Substitutions at the interface between a nanobody and a Bacillota peptidase S24/S26 domain protein

The most distinctive residue of this site is a phenylalanine, the first of three in a row on a strand of the target. Around this aromatic strand lie a helix offering a leucine and a glutamate, and loops carrying aspartates, a lysine and a tyrosine. The target is a Peptidase S24/S26A/S26B/S26C domain-containing protein from Bacillota, and the sequence used may be only one domain of it. The binder is a nanobody, which meets the site with its three variable loops, CDR1, CDR2 and CDR3.

Target sequence: MTAIENIIDYEEISQEQARTGEFYGLQIKGDSMEPRITEGDVVIVRKQETVENGEIAVILINGDDATVKKFYKTDAGIKLVSTNPTYDPFFFTPDEVNTLPVSVIGKVVELRAKF

Starting nanobody sequence: QVQLVESGGGLVQAGDSLRLACAASGITLILQAMGWFRQAPGKEREYIARISTQSGRTYYADSVKGRYTISRDNAKNTAYLQMNSLKPEDTANYYCAASIPGDAGPKERFWSYWGQGTQVTVSS

Here is the predicted structure of the unmutated complex.
Amino acid sequence: MTAIENIIDYEEISQEQARTGEFYGLQIKGDSMEPRITEGDVVIVRKQETVENGEIAVILINGDDATVKKFYKTDAGIKLVSTNPTYDPFFFTPDEVNTLPVSVIGKVVELRAKF
Amino acid sequence: QVQLVESGGGLVQAGDSLRLACAASGITLILQAMGWFRQAPGKEREYIARISTQSGRTYYADSVKGRYTISRDNAKNTAYLQMNSLKPEDTANYYCAASIPGDAGPKERFWSYWGQGTQVTVSS
Repeated sequence: MTAIENIIDYEEISQEQARTGEFYGLQIKGDSMEPRITEGDVVIVRKQETVENGEIAVILINGDDATVKKFYKTDAGIKLVSTNPTYDPFFFTPDEVNTLPVSVIGKVVELRAKF
Repeated sequence: QVQLVESGGGLVQAGDSLRLACAASGITLILQAMGWFRQAPGKEREYIARISTQSGRTYYADSVKGRYTISRDNAKNTAYLQMNSLKPEDTANYYCAASIPGDAGPKERFWSYWGQGTQVTVSS
């Protein structure tokens, strides 16, 4: 499974934040986004289909699997980057992006860490 | 979507070597890593090693470092585990696992796909 396996509860968001779009909370599973995001953390995600390069996105792969990574898109395809240095970047070609597909389904906008 | 089939297990004597193989089929281009776990009777599954599918970078659990080598044949979508200087304590069911771009750490719940296992028995 990906870094995101369980959606336990939607987190509360402010009325001001809700005015800017649709949001959901995801509890993070795994260690690939350490040290910045650790297992059990909750991220707030804005539903959207694009992000800027270098932003942290929720990516849907082959319509089935979702993961949270830094996202880069160029003419050479998509590059998914973990912040944990023990994980190498992962690349999809433009053909793979179109045929699987590989798509952005949200932008991570807030981290609500647990201590 | 992805199926994993292990092979190469069997009965060997202490000090022998054995090479396990794990063939992946299906939509294998989505796999970030392949790895191996083992489970001895009455114990939890133990992480052994992983290899990154695109870079070939490897990682090993401390318990097997120096004795086991993980490798991959990209053309065959097959990962191998070379096990040297086998001991009776290495007796276990050996499982292949694979992950999508996400996590591939030491916990079994980080891995999306699993084989059915191949038994390795090391006699003294």

Residues were numbered sequentially along each chain as shown. All structures and binding effects described here were computed, not measured, and whether any of the designs really binds is unknown. Each step altered the best design so far, called the parent. Substitutions were carried forward only when the prediction improved; otherwise the next step returned to the same parent.

The three phenylalanines are Phe90, Phe91 and Phe92 of the target. In the starting model, binder residues Gln32, Gln54 and Pro101 lay against Phe90, while Leu29 and Ile30 of CDR1 reached Leu100 on the helix.

The first step was R57Y, in CDR2. Arg57 formed a salt bridge with target Asp88, lay against Thr86 and Asp88, and hydrogen-bonded to the backbone of Pro85. After R57Y, the predicted affinity for the target was lower. Tyr57 kept only a marginal contact with Asp88. The likely reason is the loss of a positive charge opposite an acidic residue.

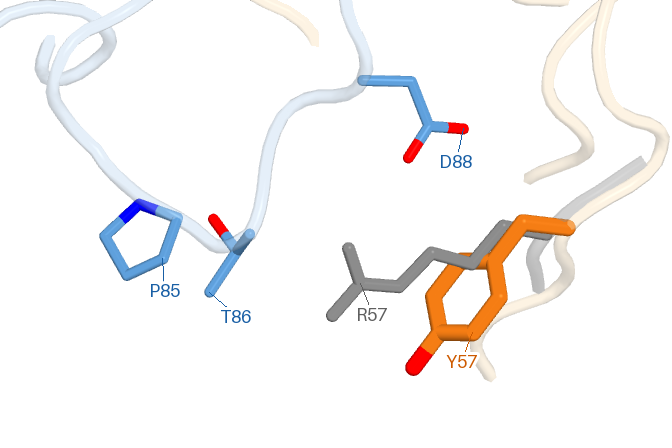
Close-up of R57Y, with the old side chain in gray, the new one in orange and target residues Pro85, Thr86 and Asp88 in blue. Here and below, any dashes link polar atoms that lie close in one sampled model; a bond that most other predictions lack is treated as absent in the text.

Step 2 was L31N, in CDR1, where Leu31 made only a slight contact with target Phe90. As a result of L31N, most of the predicted affinity toward the target was lost. The model gave no dependable placement for the variant, so its contacts could not be read. Leu31's slight contact does not explain so large an effect, though a polar side chain may suit this greasy neighborhood poorly.

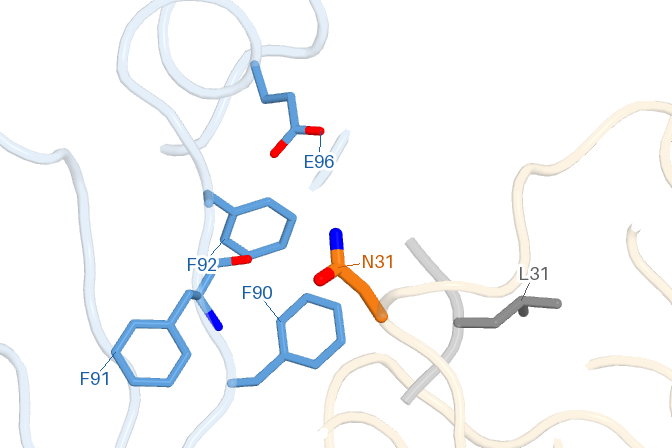
Close-up of L31N, laid onto the earlier design's pose, with target residues Phe90, Phe91, Phe92 and Glu96.

Step 3 combined L29V/Y59T/P101N. Leu29 in CDR1 lay against target Glu96 and Leu100. Tyr59 in CDR2 contacted Thr86 and hydrogen-bonded to its backbone. Pro101 in CDR3 sat against Ile61, Phe90 and Phe92, its own backbone hydrogen-bonded to Thr67. Binding was evaluated for the triple variant, which was predicted to hurt binding severely. No reliable pose emerged. Putting polar asparagine among hydrophobic target residues may have contributed, but the three changes cannot be separated.

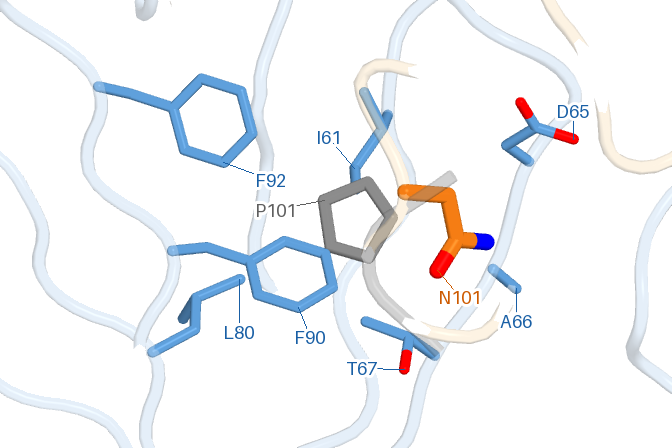
Close-up of P101N, with target residues Ile61, Asp65, Ala66, Thr67, Leu80, Phe90 and Phe92.

Step 4 was I27Y/L29P/S55Y. Ile27 in CDR1 made slight contact with target Asn62 and Leu100, Leu29 lay against Glu96 and Leu100, and Ser55 in CDR2 touched and hydrogen-bonded to Asp88. For the binder carrying I27Y/L29P/S55Y, the predicted association with the target was disfavored relative to the parent. Tyr55 covered Asp88, Pro89 and Phe91, but neither Tyr27 nor Pro29 held a steady contact. Ile30 shifted from Ile61 toward Phe90 and Glu96, and hydrogen bonds from Tyr59 and Pro101 disappeared. The loss of hydrophobic contact from CDR1 may have outweighed the added aromatic surface, although no single substitution can be blamed.

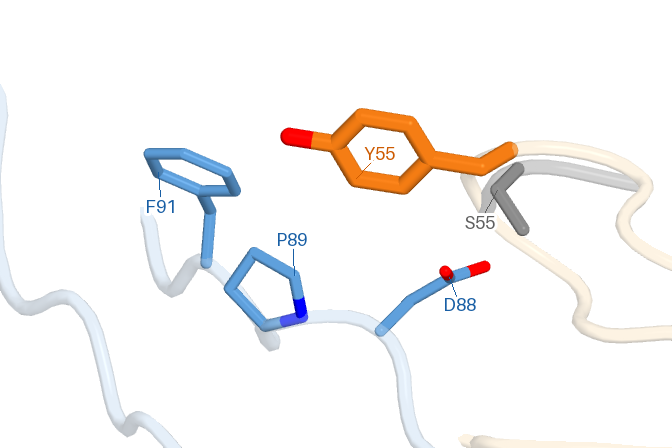
Close-up of S55Y, with target residues Asp88, Pro89 and Phe91.

Step 5 was Q54V/G102T/D103Y. Gln54 in CDR2 lay against target Phe90 and hydrogen-bonded to the backbone of Phe91. Gly102 in CDR3 grazed Ser32, Thr67, Lys69 and Tyr87. Its neighbor Asp103 sat on Gly30 and hydrogen-bonded to Ser32 and to the backbone of Asp31 and Ser32, despite lying near the like charge of Asp31. After Q54V/G102T/D103Y, the predicted affinity for the target was much lower. The modelled pose was too uncertain to interpret. Valine cannot replace glutamine's side-chain hydrogen bond, which may have mattered, but the combination hides each contribution.

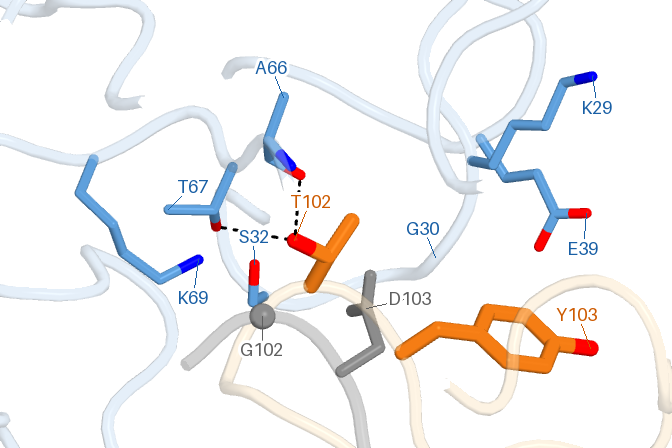
Close-up of D103Y and G102T, with target residues Lys29, Gly30, Ser32, Glu39, Ala66, Thr67 and Lys69.

Step 6 was I100L, in CDR3, where Ile100 lay against target Asp65. As a result of I100L, predicted affinity toward the target was neither gained nor lost. Leu100 of the binder kept the contact with Asp65. Phe110 gained a contact with Asp31, while Pro101 lost one with Phe92. The two side chains are similar in size and equally hydrophobic, which probably explains the small effect.

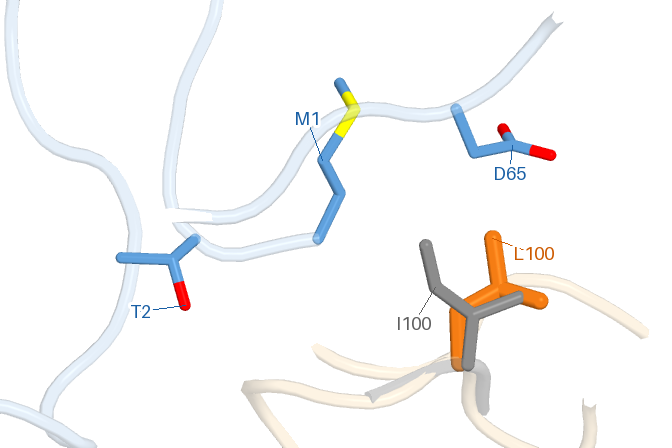
Close-up of I100L, with target residues Met1, Thr2 and Asp65.

Step 7 was Q32L/T53Y/I100F. Gln32 in CDR1 lay against target Phe90, Thr53 in CDR2 only brushed that residue, and Ile100 contacted Asp65. Binding was evaluated for this variant, which was predicted to hurt binding strongly. The model did not settle on a trustworthy arrangement. Added bulk at two positions may have been hard to accommodate, but the cause cannot be assigned to one residue.

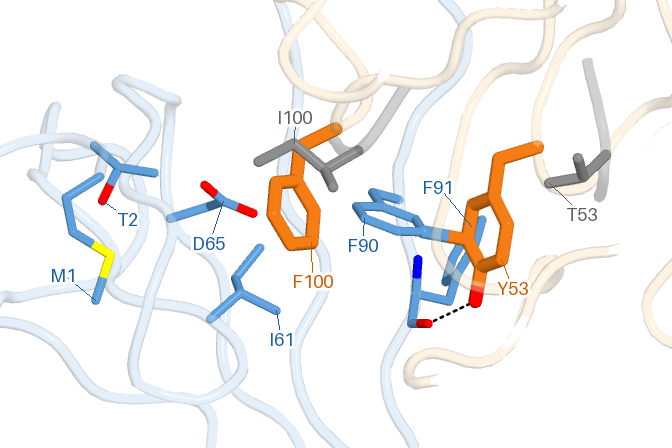
Close-up of I100F and T53Y, with target residues Met1, Thr2, Ile61, Asp65, Phe90 and Phe91.

Step 8 was S55R/D103N/F110L. Ser55 hydrogen-bonded to target Asp88, Asp103 held Gly30, Asp31 and Ser32 as before, and Phe110 in CDR3 lay against Gly30 and Glu39. For the binder carrying S55R/D103N/F110L, the predicted association was disfavored relative to the parent. Arg55 still touched Asp88 but lost the hydrogen bond. Asn103 kept its bonds and added one to the backbone of Lys29, while Leu110 retained only Gly30. The smaller, non-aromatic side chain at 110 may have cost contact, but the effects remain entangled.

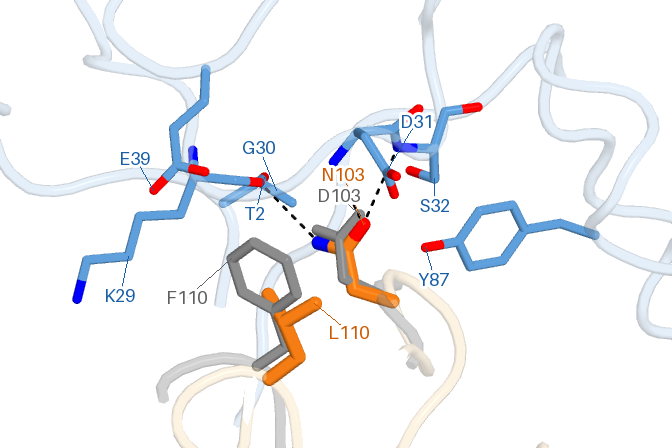
Close-up of D103N and F110L, with target residues Thr2, Lys29, Gly30, Asp31, Ser32, Glu39 and Tyr87.

Step 9 was I30S, in CDR1, where Ile30 lay against target Ile61 and Leu100. After I30S, the predicted affinity for the target was far lower, and no firm pose was obtained. Serine is smaller and polar, so it probably could not replace isoleucine's hydrophobic contact.

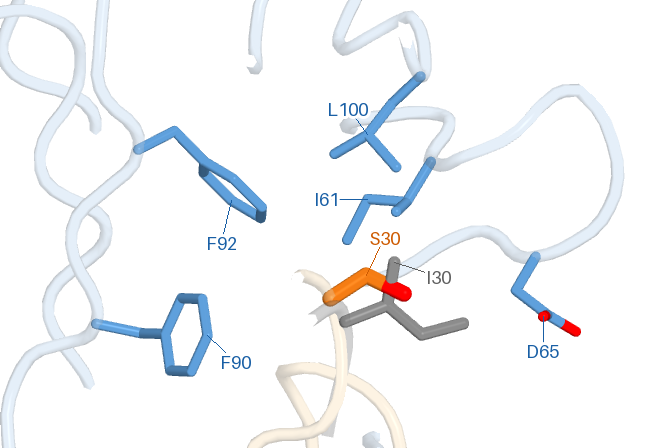
Close-up of I30S, with target residues Ile61, Asp65, Phe90, Phe92 and Leu100.

Step 10 was I27L/F110Y/Y113F. Ile27 made slight contact with target Asn62 and Leu100, Phe110 lay against Gly30 and Glu39, and Tyr113 in CDR3 only grazed Asp65. As a result of I27L/F110Y/Y113F, predicted affinity toward the target was gained, and all three substitutions passed into the new parent. Leu27 made fuller contact with Asn62 and Leu100, Tyr110 added a hydrogen bond to Glu39, and Phe113 had no steady contact. The new polar contact at 110 may have helped, but the gain belongs to the set.

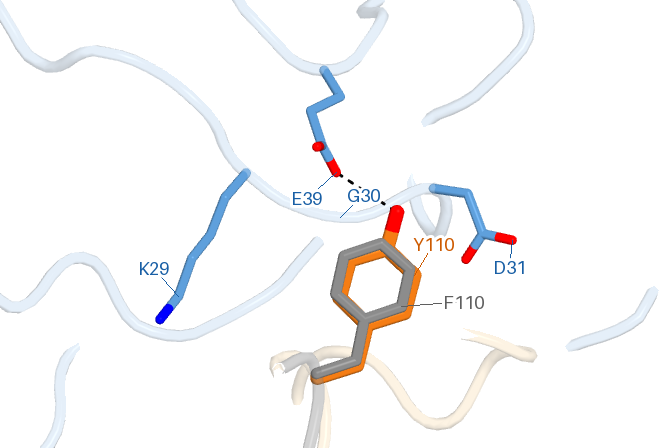
Close-up of F110Y, with target residues Lys29, Gly30, Asp31 and Glu39.

Step 11 was L29S/I30S/D103N on this new parent. Leu29 lay against target Glu96 and Leu100, Ile30 against Ile61 and Leu100, and Asp103 against Thr2 and Gly30, with its hydrogen bonds to Asp31 and Ser32 intact. Binding was evaluated for this variant, which was predicted to hurt binding greatly. Ser29 made only weak contacts, Ser30 kept Leu100 but not Ile61, and Asn103 merely grazed Lys29. Leu27 also lost its contacts, as did the backbone of Gly105 its hydrogen bond to Tyr87. Removing hydrophobic surface from CDR1 is a plausible contributor, though not an isolated one.

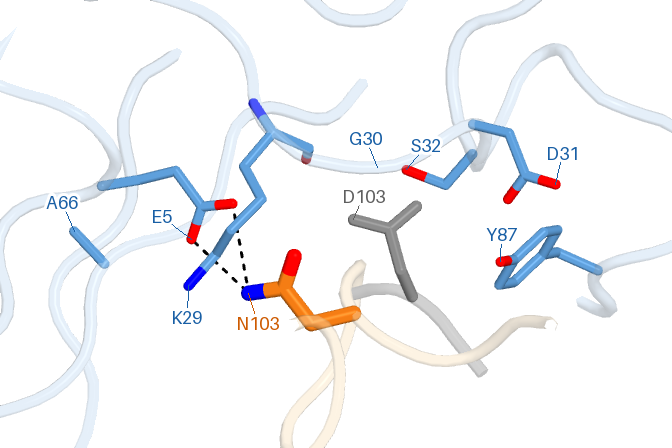
Close-up of D103N, with target residues Glu5, Lys29, Gly30, Asp31, Ser32, Ala66 and Tyr87.

Step 12 was L31Y/D103N/R109L. Leu31 slightly touched target Phe90, Asp103 made the contacts just described, and Arg109 in CDR3 formed a salt bridge with Glu39. For the binder carrying L31Y/D103N/R109L, the predicted association was strongly disfavored relative to the parent. Its pose was not dependable. Leucine cannot form the salt bridge to Glu39, a likely but unproven part of the loss.

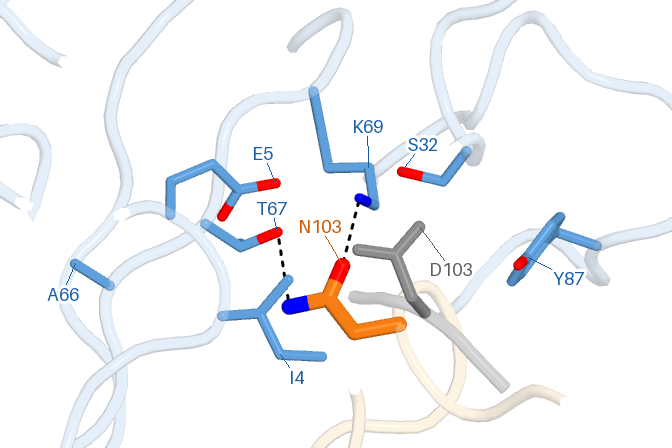
Close-up of D103N, with target residues Ile4, Glu5, Ser32, Ala66, Thr67, Lys69 and Tyr87.

Step 13 was Y110H. Tyr110 lay against target Gly30 and Glu39 and hydrogen-bonded to Glu39. After Y110H, the predicted affinity for the target was about the same. His110 kept the hydrogen bond and the contact with Gly30. Both side chains are aromatic and can hydrogen-bond, which may be why they were nearly interchangeable.

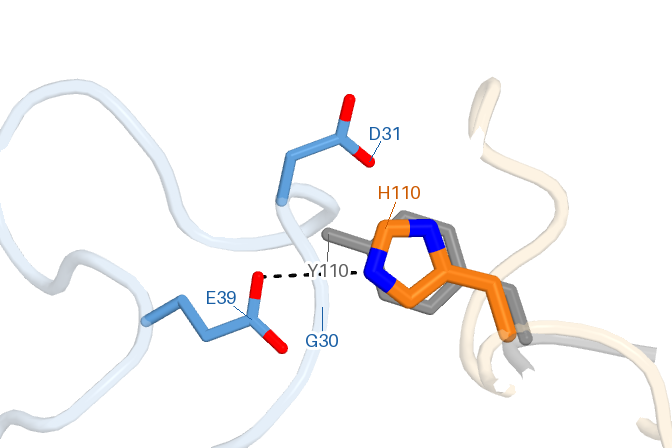
Close-up of Y110H, with target residues Gly30, Asp31 and Glu39.

Step 14 was Y110W, at the same position and from the same tyrosine. As a result of Y110W, predicted affinity toward the target was gained, and Trp110 was carried forward. It kept the hydrogen bond to Glu39 and the contact with Gly30, and added Asp31, although the backbone hydrogen bond from Gly105 to Tyr87 was lost. The larger aromatic surface probably accounts for the gain.

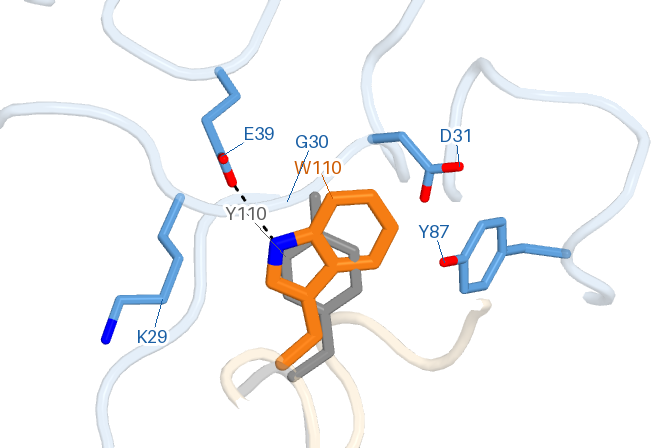
Close-up of Y110W, with target residues Lys29, Gly30, Asp31, Glu39 and Tyr87.

Step 15 was D103Y alone. Asp103 lay against target Gly30 and hydrogen-bonded to Ser32 and to the backbone of Asp31 and Ser32, close to the like charge of Asp31. Binding was evaluated for D103Y, which was predicted to help binding, and Tyr103 joined the parent. It covered Lys29 and Gly30 and hydrogen-bonded to the backbone of Ala66. Gln32 gained a hydrogen bond to the backbone of Asp88, and Gly105 regained its bond to Tyr87, while Gly102 lost backbone hydrogen bonds to Ser32 and Lys69. The broader aromatic contact probably compensated for the bonds given up.

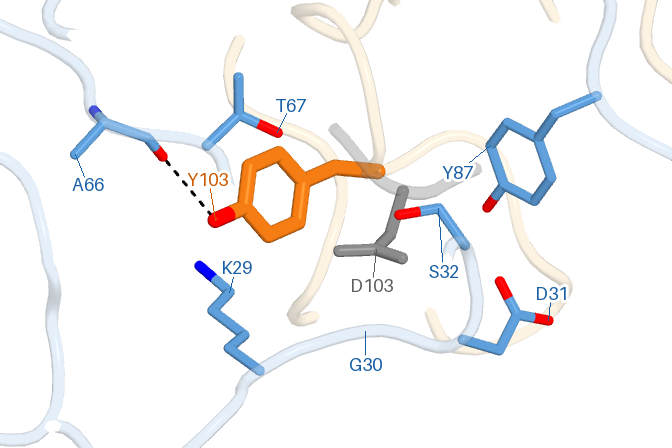
Close-up of D103Y, with target residues Lys29, Gly30, Asp31, Ser32, Ala66, Thr67 and Tyr87.

Step 16 was G105Y, in CDR3, where the backbone of Gly105 hydrogen-bonded to target Tyr87. For the binder carrying G105Y, the predicted association was heavily disfavored relative to the parent, and no clear pose was found. A bulky side chain probably did not fit where glycine had none.

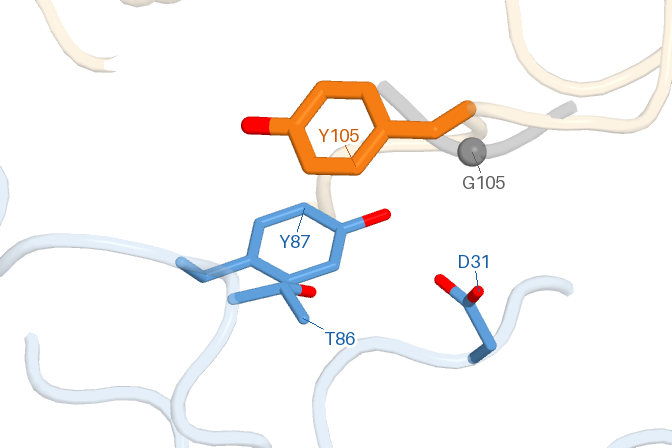
Close-up of G105Y, laid onto the earlier design's pose, with target residues Asp31, Thr86 and Tyr87.

Step 17 was Q32L. Gln32 lay against target Phe90 and hydrogen-bonded to the backbone of Asp88. After Q32L, the predicted affinity for the target was much lower, without a reliable pose. Leucine is similar in size but cannot hydrogen-bond through its side chain, so the lost polar contact is the likely reason.

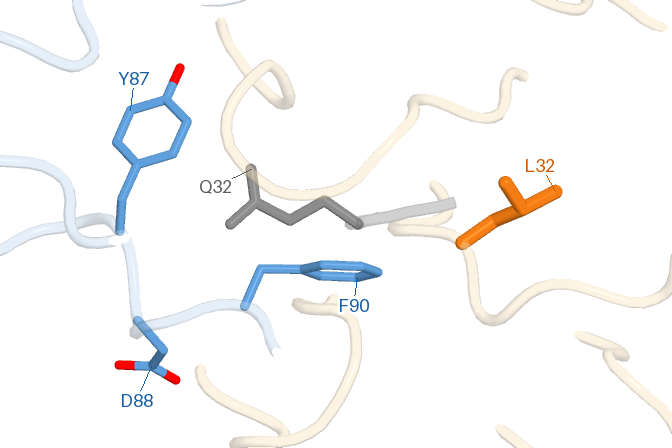
Close-up of Q32L, laid onto the earlier design's pose, with target residues Tyr87, Asp88 and Phe90.

Step 18 was G102F. Gly102 lightly touched target Gly30, Asp31, Ser32, Thr67, Lys69 and Tyr87. As a result of G102F, predicted affinity toward the target was largely lost, and the pose was unresolved. With so many target residues close by, there was probably little room for a large side chain.

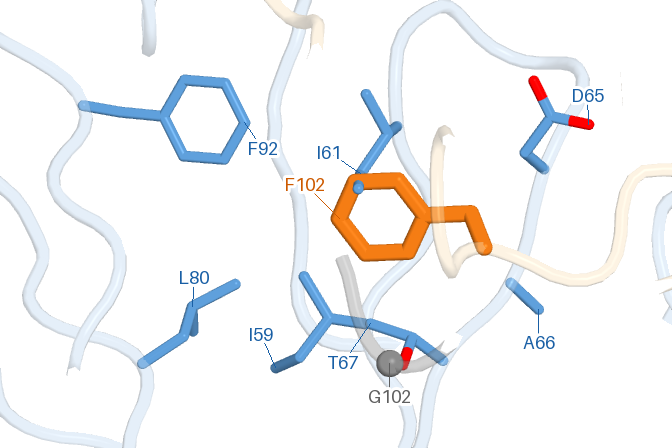
Close-up of G102F, laid onto the earlier design's pose, with target residues Ile59, Ile61, Asp65, Ala66, Thr67, Leu80 and Phe92.

The best design was therefore the parent from step 15, which carried I27L, D103Y, F110W and Y113F relative to the start and was predicted to bind far better than it.

Final nanobody sequence: QVQLVESGGGLVQAGDSLRLACAASGLTLILQAMGWFRQAPGKEREYIARISTQSGRTYYADSVKGRYTISRDNAKNTAYLQMNSLKPEDTANYYCAASIPGYAGPKERWWSFWGQGTQVTVSS

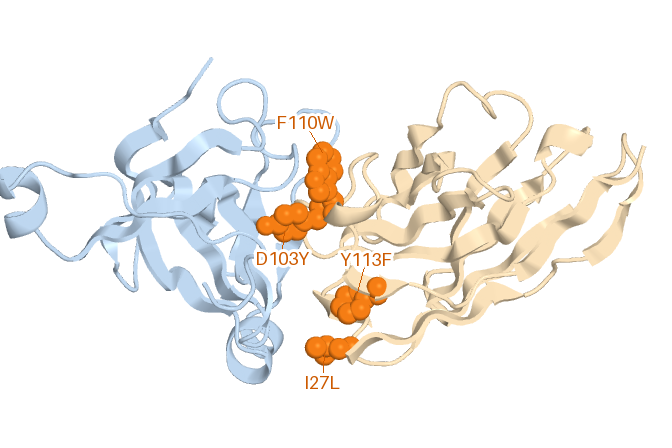
The whole final complex, with the target in pale blue, the binder in pale orange and the side chains that differ from the start as orange spheres.

Taken together, the predictions favor a hydrophobic CDR1 against target Ile61 and Leu100. Ile30 should stay hydrophobic, and Leu29 probably should too, though it was changed only in combinations. Leu31 did not tolerate asparagine, for reasons its contacts leave unclear. Position 32 calls for glutamine, which meets both Phe90 and the backbone of Asp88. In CDR2, the predictions favor a positive charge at 57 to face Asp88; Ser55 and Gln54 are best kept, with less certainty because their changes were never isolated. In CDR3, a large aromatic residue that can hydrogen-bond suits 110, beside Gly30 and Glu39, with tryptophan preferred over tyrosine or histidine. Tyrosine suits 103, next to Lys29 and Gly30, whereas asparagine there appeared only in losing combinations. Position 100 accepts isoleucine or leucine. Large side chains at 102 and 105 are to be avoided, and Arg109, paired with Glu39, is prudently retained.